# A helical minibinder against a carboxymuconolactone decarboxylase-like protein

The binder covered a surface of helices and proline-containing loops, with hydrophobic patches bordered by charged side chains. The target was a carboxymuconolactone decarboxylase-like domain-containing protein from Streptomycetaceae, and the 74-residue binder met it with two helices. All structures and binding effects here were computed, not measured.

Target: MDDAAPGALGSLADGLARSSRLPRLTPLPEQDWDARARGLLAGAPRDPGGRVPNIFSTLVRHPDLYAAFMPFGAQLLRGGLLPGRVRELLVLRTAHNTGAAYEWGRHLPLAEAEGLTADDVARIAQGPEDTGWTDLDRHLLRAADQLHSDARISAGTWNALASRYGEAELIEIAMLVGQYHMVAFFLNSAGVQLDPGFEPFEATAGVERTHTDD

Starting binder: MRIFDDDDSLFQIYTAILDFLLWLDEEYANFRYFMKKYGGMDDKEIDEKFKEHIGKRLENLLEFVKEKLEKRKR

Folding the sequences together gives this model.
């Protein structure tokens, strides 16, 4: 019985390849930027050394969508009503739930800037139910989970959040989690690679990564 | 269908500057994170290095603006 021996080395190699997402769409290299791409990316944020983050240099392959995305994304990050700490709790939980290593890694500096500790980050990966979360934080994390699994915040979680947040903030919670799902769908499907110098999920969440498809 | 043509150099200048301003806090947060983590820098040194970083960004943005304004001249 027994399986033929050639599959053992192939299976291991296949398993290792499937543990990371292979690129399907690569960043547009700077030598390929036409006048429109150069104009759009002129305002894009830059990492140290002047490097354009891979999400932007890949998204710009669709320039009209890029142009519409940038102000909307900035509204949720900078112009929003939610405290920055609340925003980063929701974003990191969404990145965890969607397996979006890119979103997780890129948001760790923002989370640190908003006061989330390394222990907080590890607890976000663990989830809302078995930690020392405040009641409000627990319901925020539950909302992210319910939006992920059910596309709908449950009545109990909604009522708990509504006791603290007004209508505009409640809209923002749902839209923020939705936007980071939308971005995760793109990043994961296109295989957008995390930029140099950012920490991978496995290094900051304290858990082994499950296999990913393709 | 857009109401206005992409060849509008003033609109392109506006959009680039707006995006730069809207994303600047994220750019600083990433820069500070890197310099503390990999460079071991204190806040004073980080601010000086960020001035250099953003100065180069502003020089590049100004060159973009100049190119667009020259394109508008006939």
């Amino acid at each position: 019985m027994d399986d033929a021996a050639p599959g053992a080395l192939g299976s291991l190699a296949d398993g290792l390849a499937r543990s990371s997402r292979l690129p399907r769409l690569t960043p547009l290299p700077e030598q390929d930027w036409d006048a429109r791409a150069r104009g759009l990316l002129a305002g894009a944020p830059r990492d140290p050394g002047g490097r354009v983050p891979n999400i932007f240099s890949t998204l710009v392959r669709h320039p009209d969508l890029y142009a519409a995305f940038m102000p909307f994304g900035a509204q949720l990050l900078r112009g929003g009503l939610l405290p920055g700490r609340v925003r980063e709790l929701l974003v990191l939980r969404t990145a965890h739930n969607t397996g979006a290593a890119y979103e997780w890694g890129r948001h760790l500096p923002l989370a640190e800037a908003e006061g989330l500790t390394a222990d907080d980050v590890a607890r976000i990966a663990q989830g809302p139910e078995d930690t020392g979360w405040t009641d409000l934080d627990r319901h925020l994390l539950r909302a992210a989970d319910q939006l992920h699994s059910d596309a709908r915040i449950s009545a109990g979680t909604w009522n708990a959040l509504a006791s603290r947040y007004g209508e505009a903030e409640l809209i923002e919670i749902a839209m923020l989690v939705g936007q980071y799902h939308m971005v995760a769908f793109f990043l994961n499907s296109a295989g957008v690679q995390l930029d140099p110098g950012f920490e991978p999920f496995e290094a900051t969440a304290g858990v082994e990564r499950t296999h990913t498809d393709d | 269908m857009r109401i206005f043509d992409d060849d509008d150099s003033l609109f392109q200048i506006y959009t680039a500057i707006l995006d730069f301003l809207l994303w600047l806090d994220e750019e600083y947060a990433n820069f500070r994170y890197f310099m503390k983590k990999y460079g071991g820098m204190d806040d004073k040194e980080i601010d000086e290095k960020f001035k250099e970083h953003i100065g180069k960004r502003l020089e590049n943005l100004l060159e973009f603006v100049k190119e667009k304004l020259e394109k508008r001249k006939r």

Each candidate was built from, and compared with, the best design so far, called the baseline. Substituted residues always belong to the binder, and their contacts to the target.

## The edges and loop contacts

The first candidate combined Asp6→Gly, Phe20→Tyr and Lys37→Phe. Asp6 and Lys37 had formed salt bridges with target Arg36 and Glu199, while Phe20 hydrogen-bonded to Gly43, backbone to backbone. Predicted affinity fell far below the baseline. No reliable pose emerged, perhaps because both salt bridges went at once.

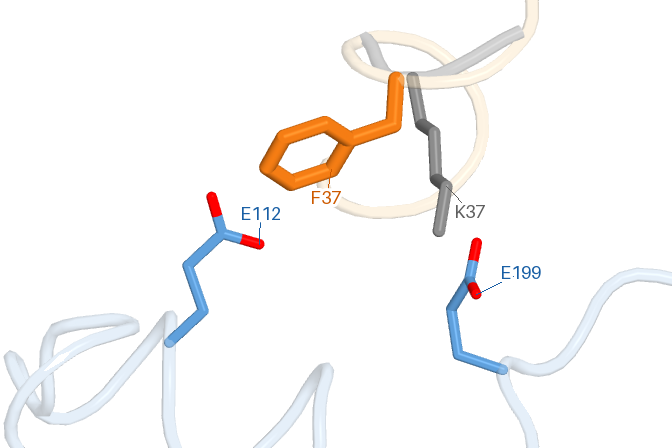
Lys37→Phe on the baseline pose near Glu112 and Glu199, with old side chains gray, new ones orange and target residues blue. Throughout, dashed lines are the polar contacts of just the one model drawn; the text goes by what most predictions agree on, which may be fewer bonds.

Phe34→Val and His53→Trp altered residues lying against target Pro48, Gly197 and Phe198, and against Arg46, respectively. The modelled binder held on far more loosely, without a convincing placement. Valine may have underfilled its site, or tryptophan crowded Arg46.

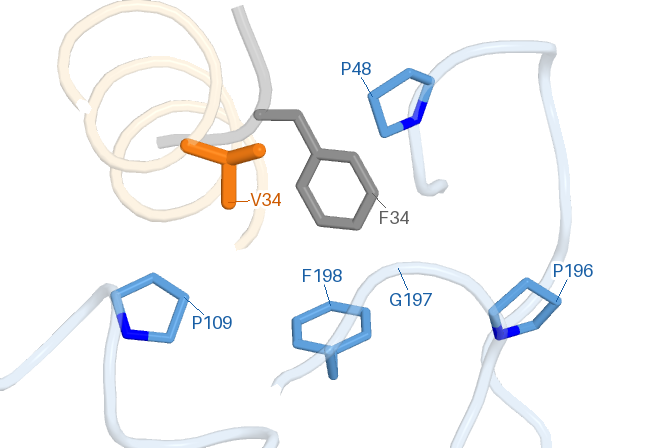
Phe34→Val on the baseline pose near Pro48, Gly197 and Phe198.

Leu22→Asp, Asn30→Ser and Glu67→Asp changed contacts with target Ala74, Phe198 and Arg38, respectively. Predicted binding got better, making this the baseline. Asp22 kept Ala74 and gained a salt bridge to Arg78, Ser30 kept Phe198, and Asp67 lost steady contact. Binder Ala29 also settled against Pro109. The new charge pair plausibly helped, though it was not tested alone.

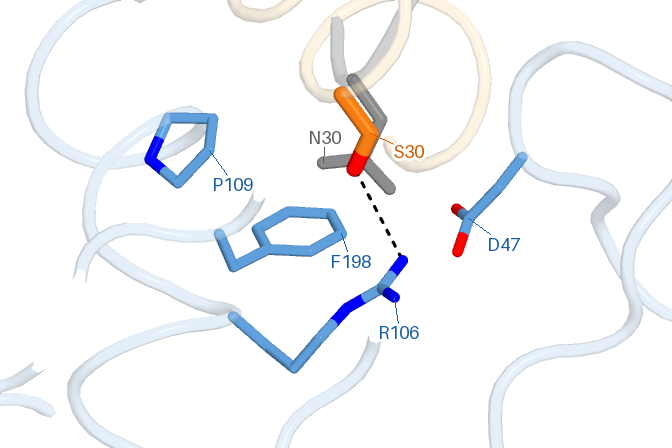
Asn30→Ser near target Arg106, Pro109 and Phe198.

## Between the target's arginines

Asp25→Leu came with Arg57→Glu. Asp25 now only grazed target Arg78 and Leu110, whereas Arg57 lay against Arg46 and hydrogen-bonded to the Ala42 and Ala44 backbone. Computed affinity dropped sharply, and the pose became uncertain. Glutamate would relieve the like-charge pairing with Arg46, but cannot donate hydrogen bonds to backbone carbonyls.

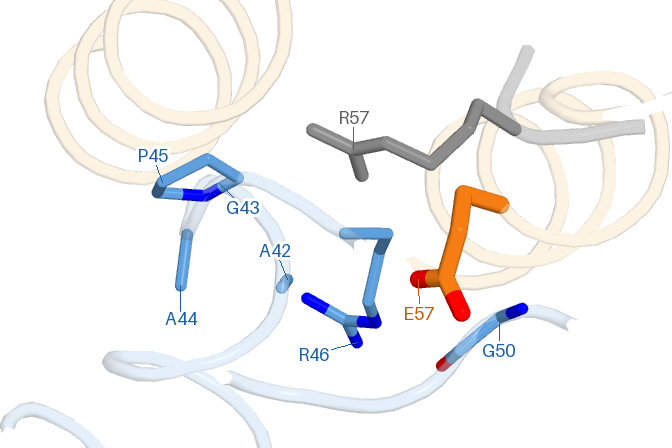
Arg57→Glu on the baseline pose near Ala42, Ala44 and Arg46.

Next came Asp25→Ile, Glu27→His and Leu61→Asp. Beyond Asp25's light contacts, Glu27 had rested on target Pro45 and Arg46, bonding to the latter's backbone, and Leu61 had covered Ala42. The predicted grip was much looser, with no dependable pose. Putting a charge against Ala42's methyl group was one possible cost.

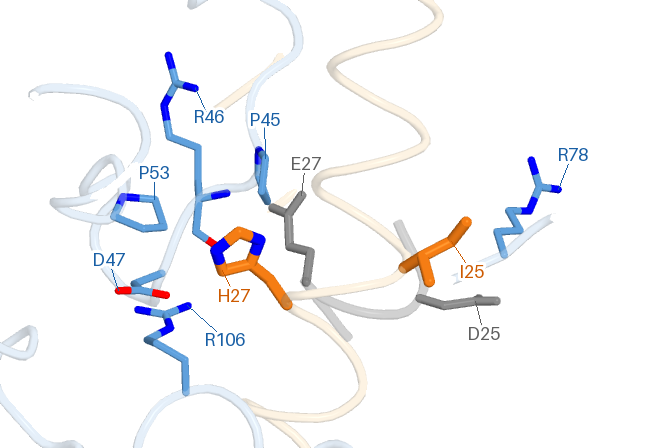
Glu27→His and Asp25→Ile on the baseline pose near Arg46 and Arg78.

Asp25→Ala, Tyr33→Phe and Lys37→Glu changed the same lightly engaged aspartate, a ring on target Pro109 and Phe198, and Glu199's salt-bridge partner. Modelled binding got much worse. The pose was unresolved, but a glutamate facing Glu199 would probably be repelled.

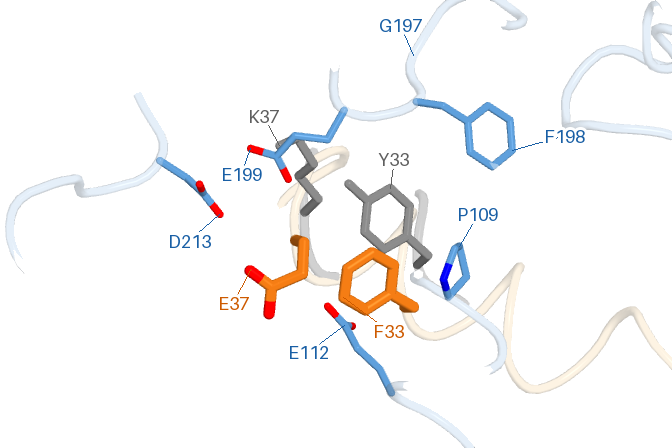
Tyr33→Phe and Lys37→Glu on the baseline pose near Pro109 and Glu199.

Glu26→Thr and Glu27→Asp shortened the side chains on target Leu110 and on Pro45 and Arg46. Predicted affinity diminished. Thr26 still touched Leu110, while Asp27 kept Pro45 and the backbone bond but no longer packed against Arg46. Binder Arg57 also traded its Ala42 bond for one to Gly43. Reach seemed to matter along this loop.

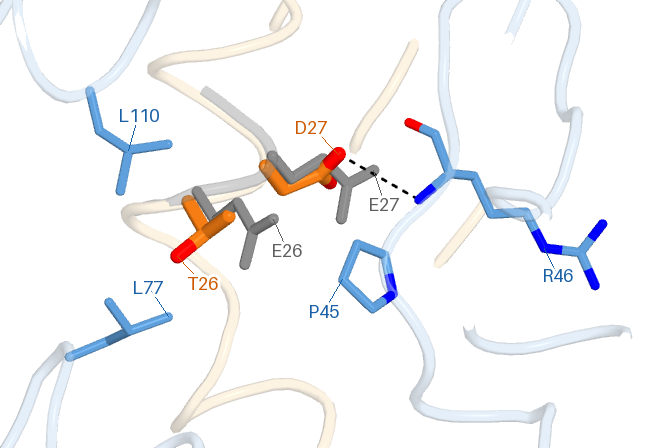
Glu27→Asp and Glu26→Thr near target Pro45, Arg46 and Leu110.

## The hydrophobic patches and their borders

Asp25→Ser, Tyr33→Val and Phe64→Ile replaced the aspartate skimming target Arg78, the ring on Pro109 and Phe198, and another on Gly39 and Ala42. The binder was predicted to hold far more weakly and had no clear placement. Branched side chains may have covered these surfaces poorly, although every candidate replacing Asp25 had fared as badly.

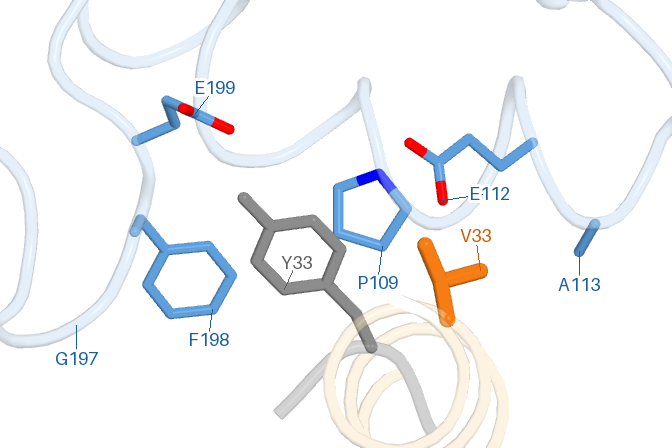
Tyr33→Val on the baseline pose near Pro109 and Phe198.

Trp23→Tyr and Tyr33→Trp exchanged ring types. Trp23 had touched target Pro45, Phe56, Phe69, Met70, Gly73, Ala74 and Leu77, bonding to Met70's backbone; Tyr33 had covered Pro109 and Phe198. Computed binding improved, and both substitutions entered the baseline. Tyr23 packed less widely but hydrogen-bonded to the backbone of both Met70 and Ala74, while Trp33 additionally reached Leu108 and Glu112. Either the polar anchoring or the broader ring could have helped.

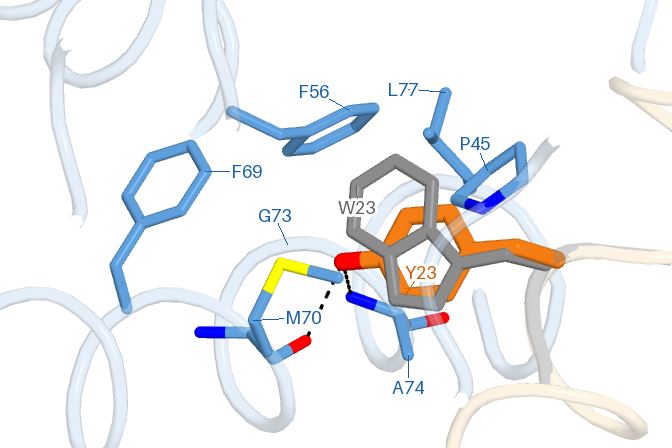
Trp23→Tyr near target Pro45, Met70 and Ala74.

Asp22→Tyr, Glu27→Trp and Phe31→Met altered the salt bridge to target Arg78, the contact with Pro45 and Arg46, and the packing on Pro48. Predicted affinity fell steeply, leaving no trustworthy pose. Losing two acids near arginines was a plausible cause.

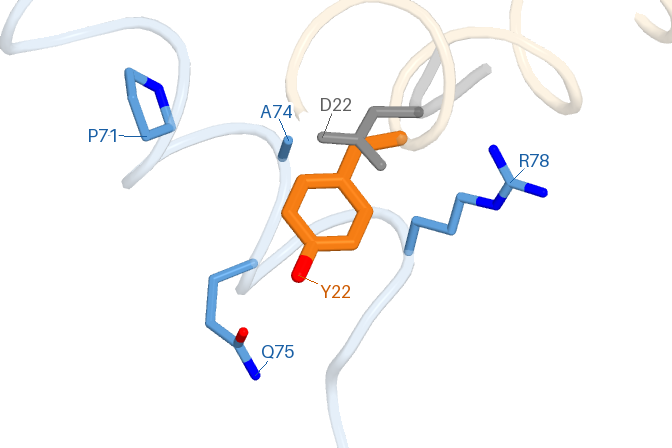
Asp22→Tyr near target Ala74 and Arg78.

Asp22→Ser, Glu26→Asp and Glu27→Val shrank the partners of target Arg78, Leu110 and the Pro45–Arg46 segment. The modelled hold was far looser, and the placement indeterminate. The same two acids were gone, this time without added bulk, again suggesting that at least one mattered.

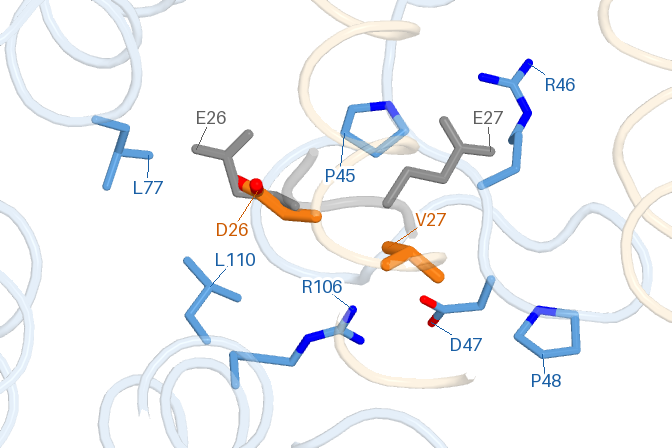
Glu27→Val and Glu26→Asp on the baseline pose near Arg46 and Leu110.

Ala29→Gly and Leu61→Met changed residues resting on target Pro109 and Leu110, and on Ala42. Expected binding got much worse, with no secure pose. Glycine removes a packing methyl and tends to destabilize helices, though methionine may have shared the blame.

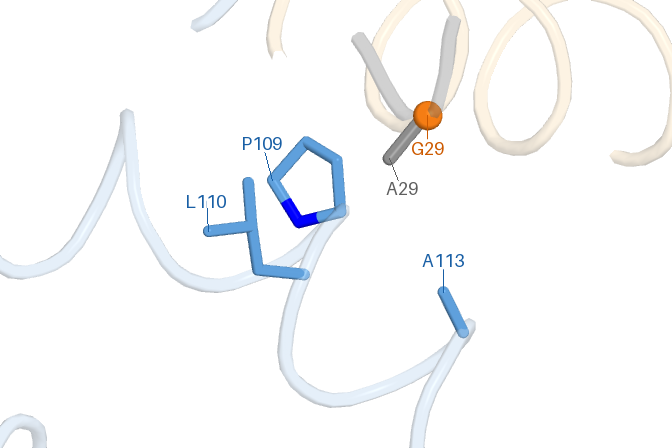
Ala29→Gly on the baseline pose near Pro109 and Leu110.

## Along the first helix

Leu21→Ile, Trp33→Tyr and Lys37→Arg were tried together. Leu21 had brushed target Arg78, Trp33 had spanned Leu108, Pro109, Glu112 and Phe198, and Lys37 now bonded to Glu199's backbone. Predicted affinity was essentially retained, so the baseline stood. Ile21 stayed marginal and Tyr33 kept only Leu108 and Pro109, but a salt bridge from Arg37 to Glu112 may have compensated.

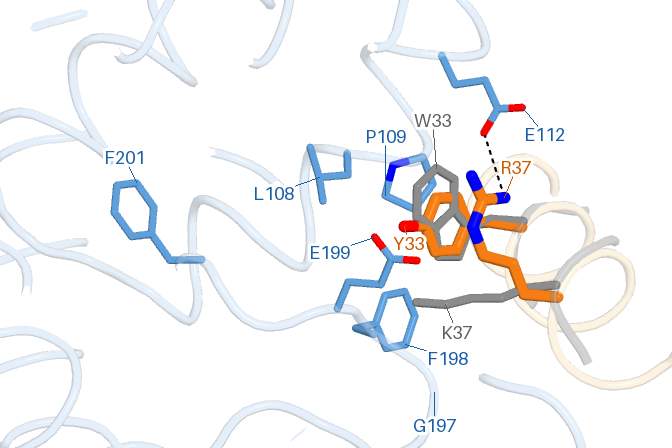
Trp33→Tyr and Lys37→Arg near target Pro109, Glu112 and Phe198.

Leu21→Ile returned with Glu26→Tyr and Tyr38→Asn, at positions grazing target Arg78, touching Leu110 and resting on Gly197. The modelled binder held more tightly and became the baseline. Tyr26 extended from Leu110 to Pro45 and Phe56 and hydrogen-bonded to Arg106; Asn38 bonded to Gly197's backbone; Ile21 remained peripheral. Tyrosine was the likeliest contributor, offering a ring for the hydrophobic patch and a hydroxyl for the arginine.

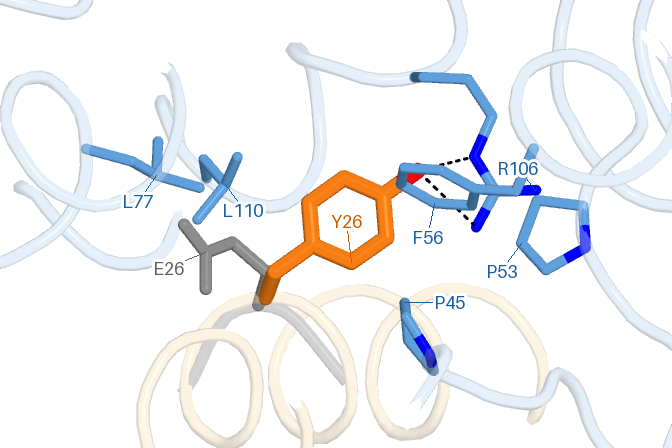
Glu26→Tyr near target Pro45, Phe56, Arg106 and Leu110.

Asp6→Pro and Thr15→Val changed residues that had no steady target contact in this baseline. Predicted binding stayed about where it was, and neither was kept. Pro6 just brushed Arg36 and Val15 gained nothing, consistent with positions outside the main interface.

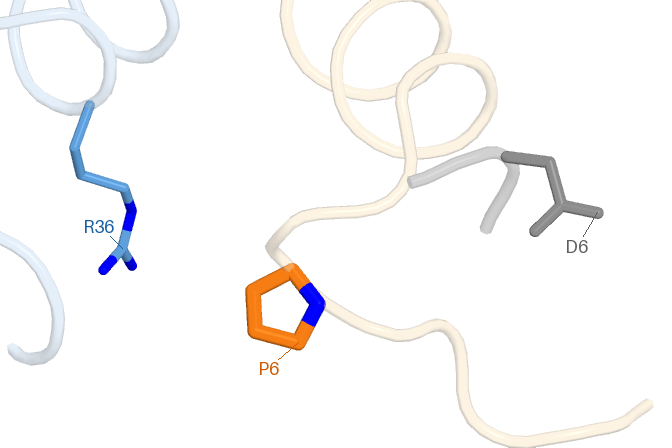
Asp6→Pro near target Arg36, with the old binder laid onto the new pose.

Phe34→Ile, Lys37→His and Glu63→Ala replaced the ring on target Pro48, Gly197 and Phe198, a lysine now skimming Glu199, and a residue without steady contact. Computed affinity hardly moved, and the baseline stayed. Ile34 kept those partners and added Asp47, His37 hydrogen-bonded to Glu112, and Ala63 remained unengaged. Position 34 apparently did not require a ring.

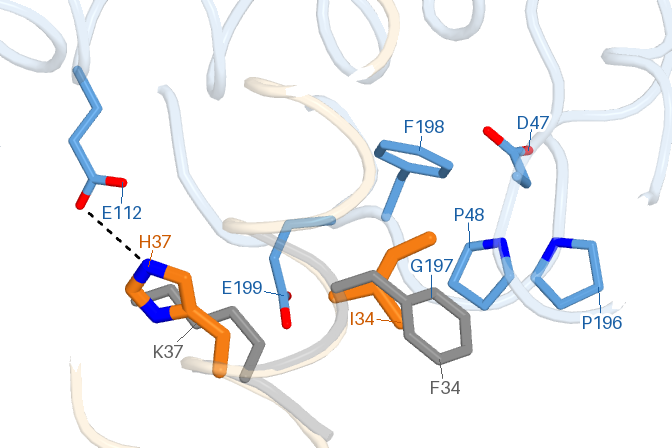
Phe34→Ile and Lys37→His near target Pro48, Glu112 and Phe198.

## The whole interface

The best design carried Leu21→Ile, Leu22→Asp, Trp23→Tyr, Glu26→Tyr, Asn30→Ser, Tyr33→Trp, Tyr38→Asn and Glu67→Asp. It was predicted to bind far better than the start, with a confidently modelled interface.

Final binder: MRIFDDDDSLFQIYTAILDFIDYLDYEYASFRWFMKKNGGMDDKEIDEKFKEHIGKRLENLLEFVKDKLEKRKR

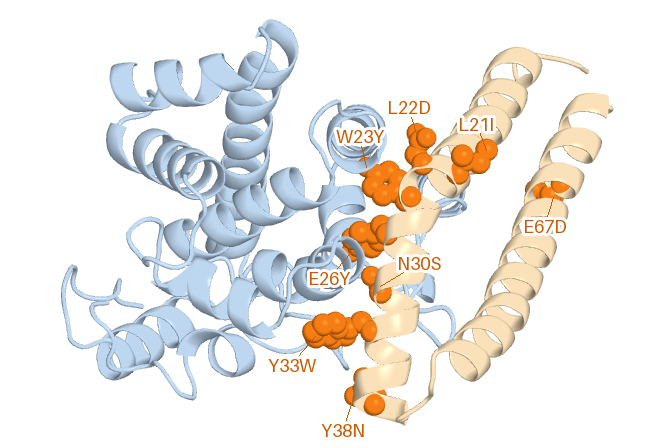
The final complex, with the target pale blue, the binder pale orange and side chains differing from the start as orange spheres.

Because substitutions always came in groups, the lessons for single positions remain inferences. The predictions favored tyrosines at binder positions 23 and 26, packing around target Pro45 while hydrogen-bonding to the Met70 and Ala74 backbone and to Arg106. They also favored a large aromatic at 33 over Pro109, a substantial hydrophobe at 34 between Pro48 and Phe198, and small residues at 29 and 30.

Around this core, the preferred designs had Asp22 facing target Arg78, Glu27 against Arg46, and a hydrogen-bond donor at 37 near Glu112 and Glu199. Asn38 and Arg57 bonded to target backbone, while Leu61 and Phe64 covered Ala42. The predictions argued against replacing Asp25 or Glu27, putting glycine at 29, or placing acids at 37, 57 or 61.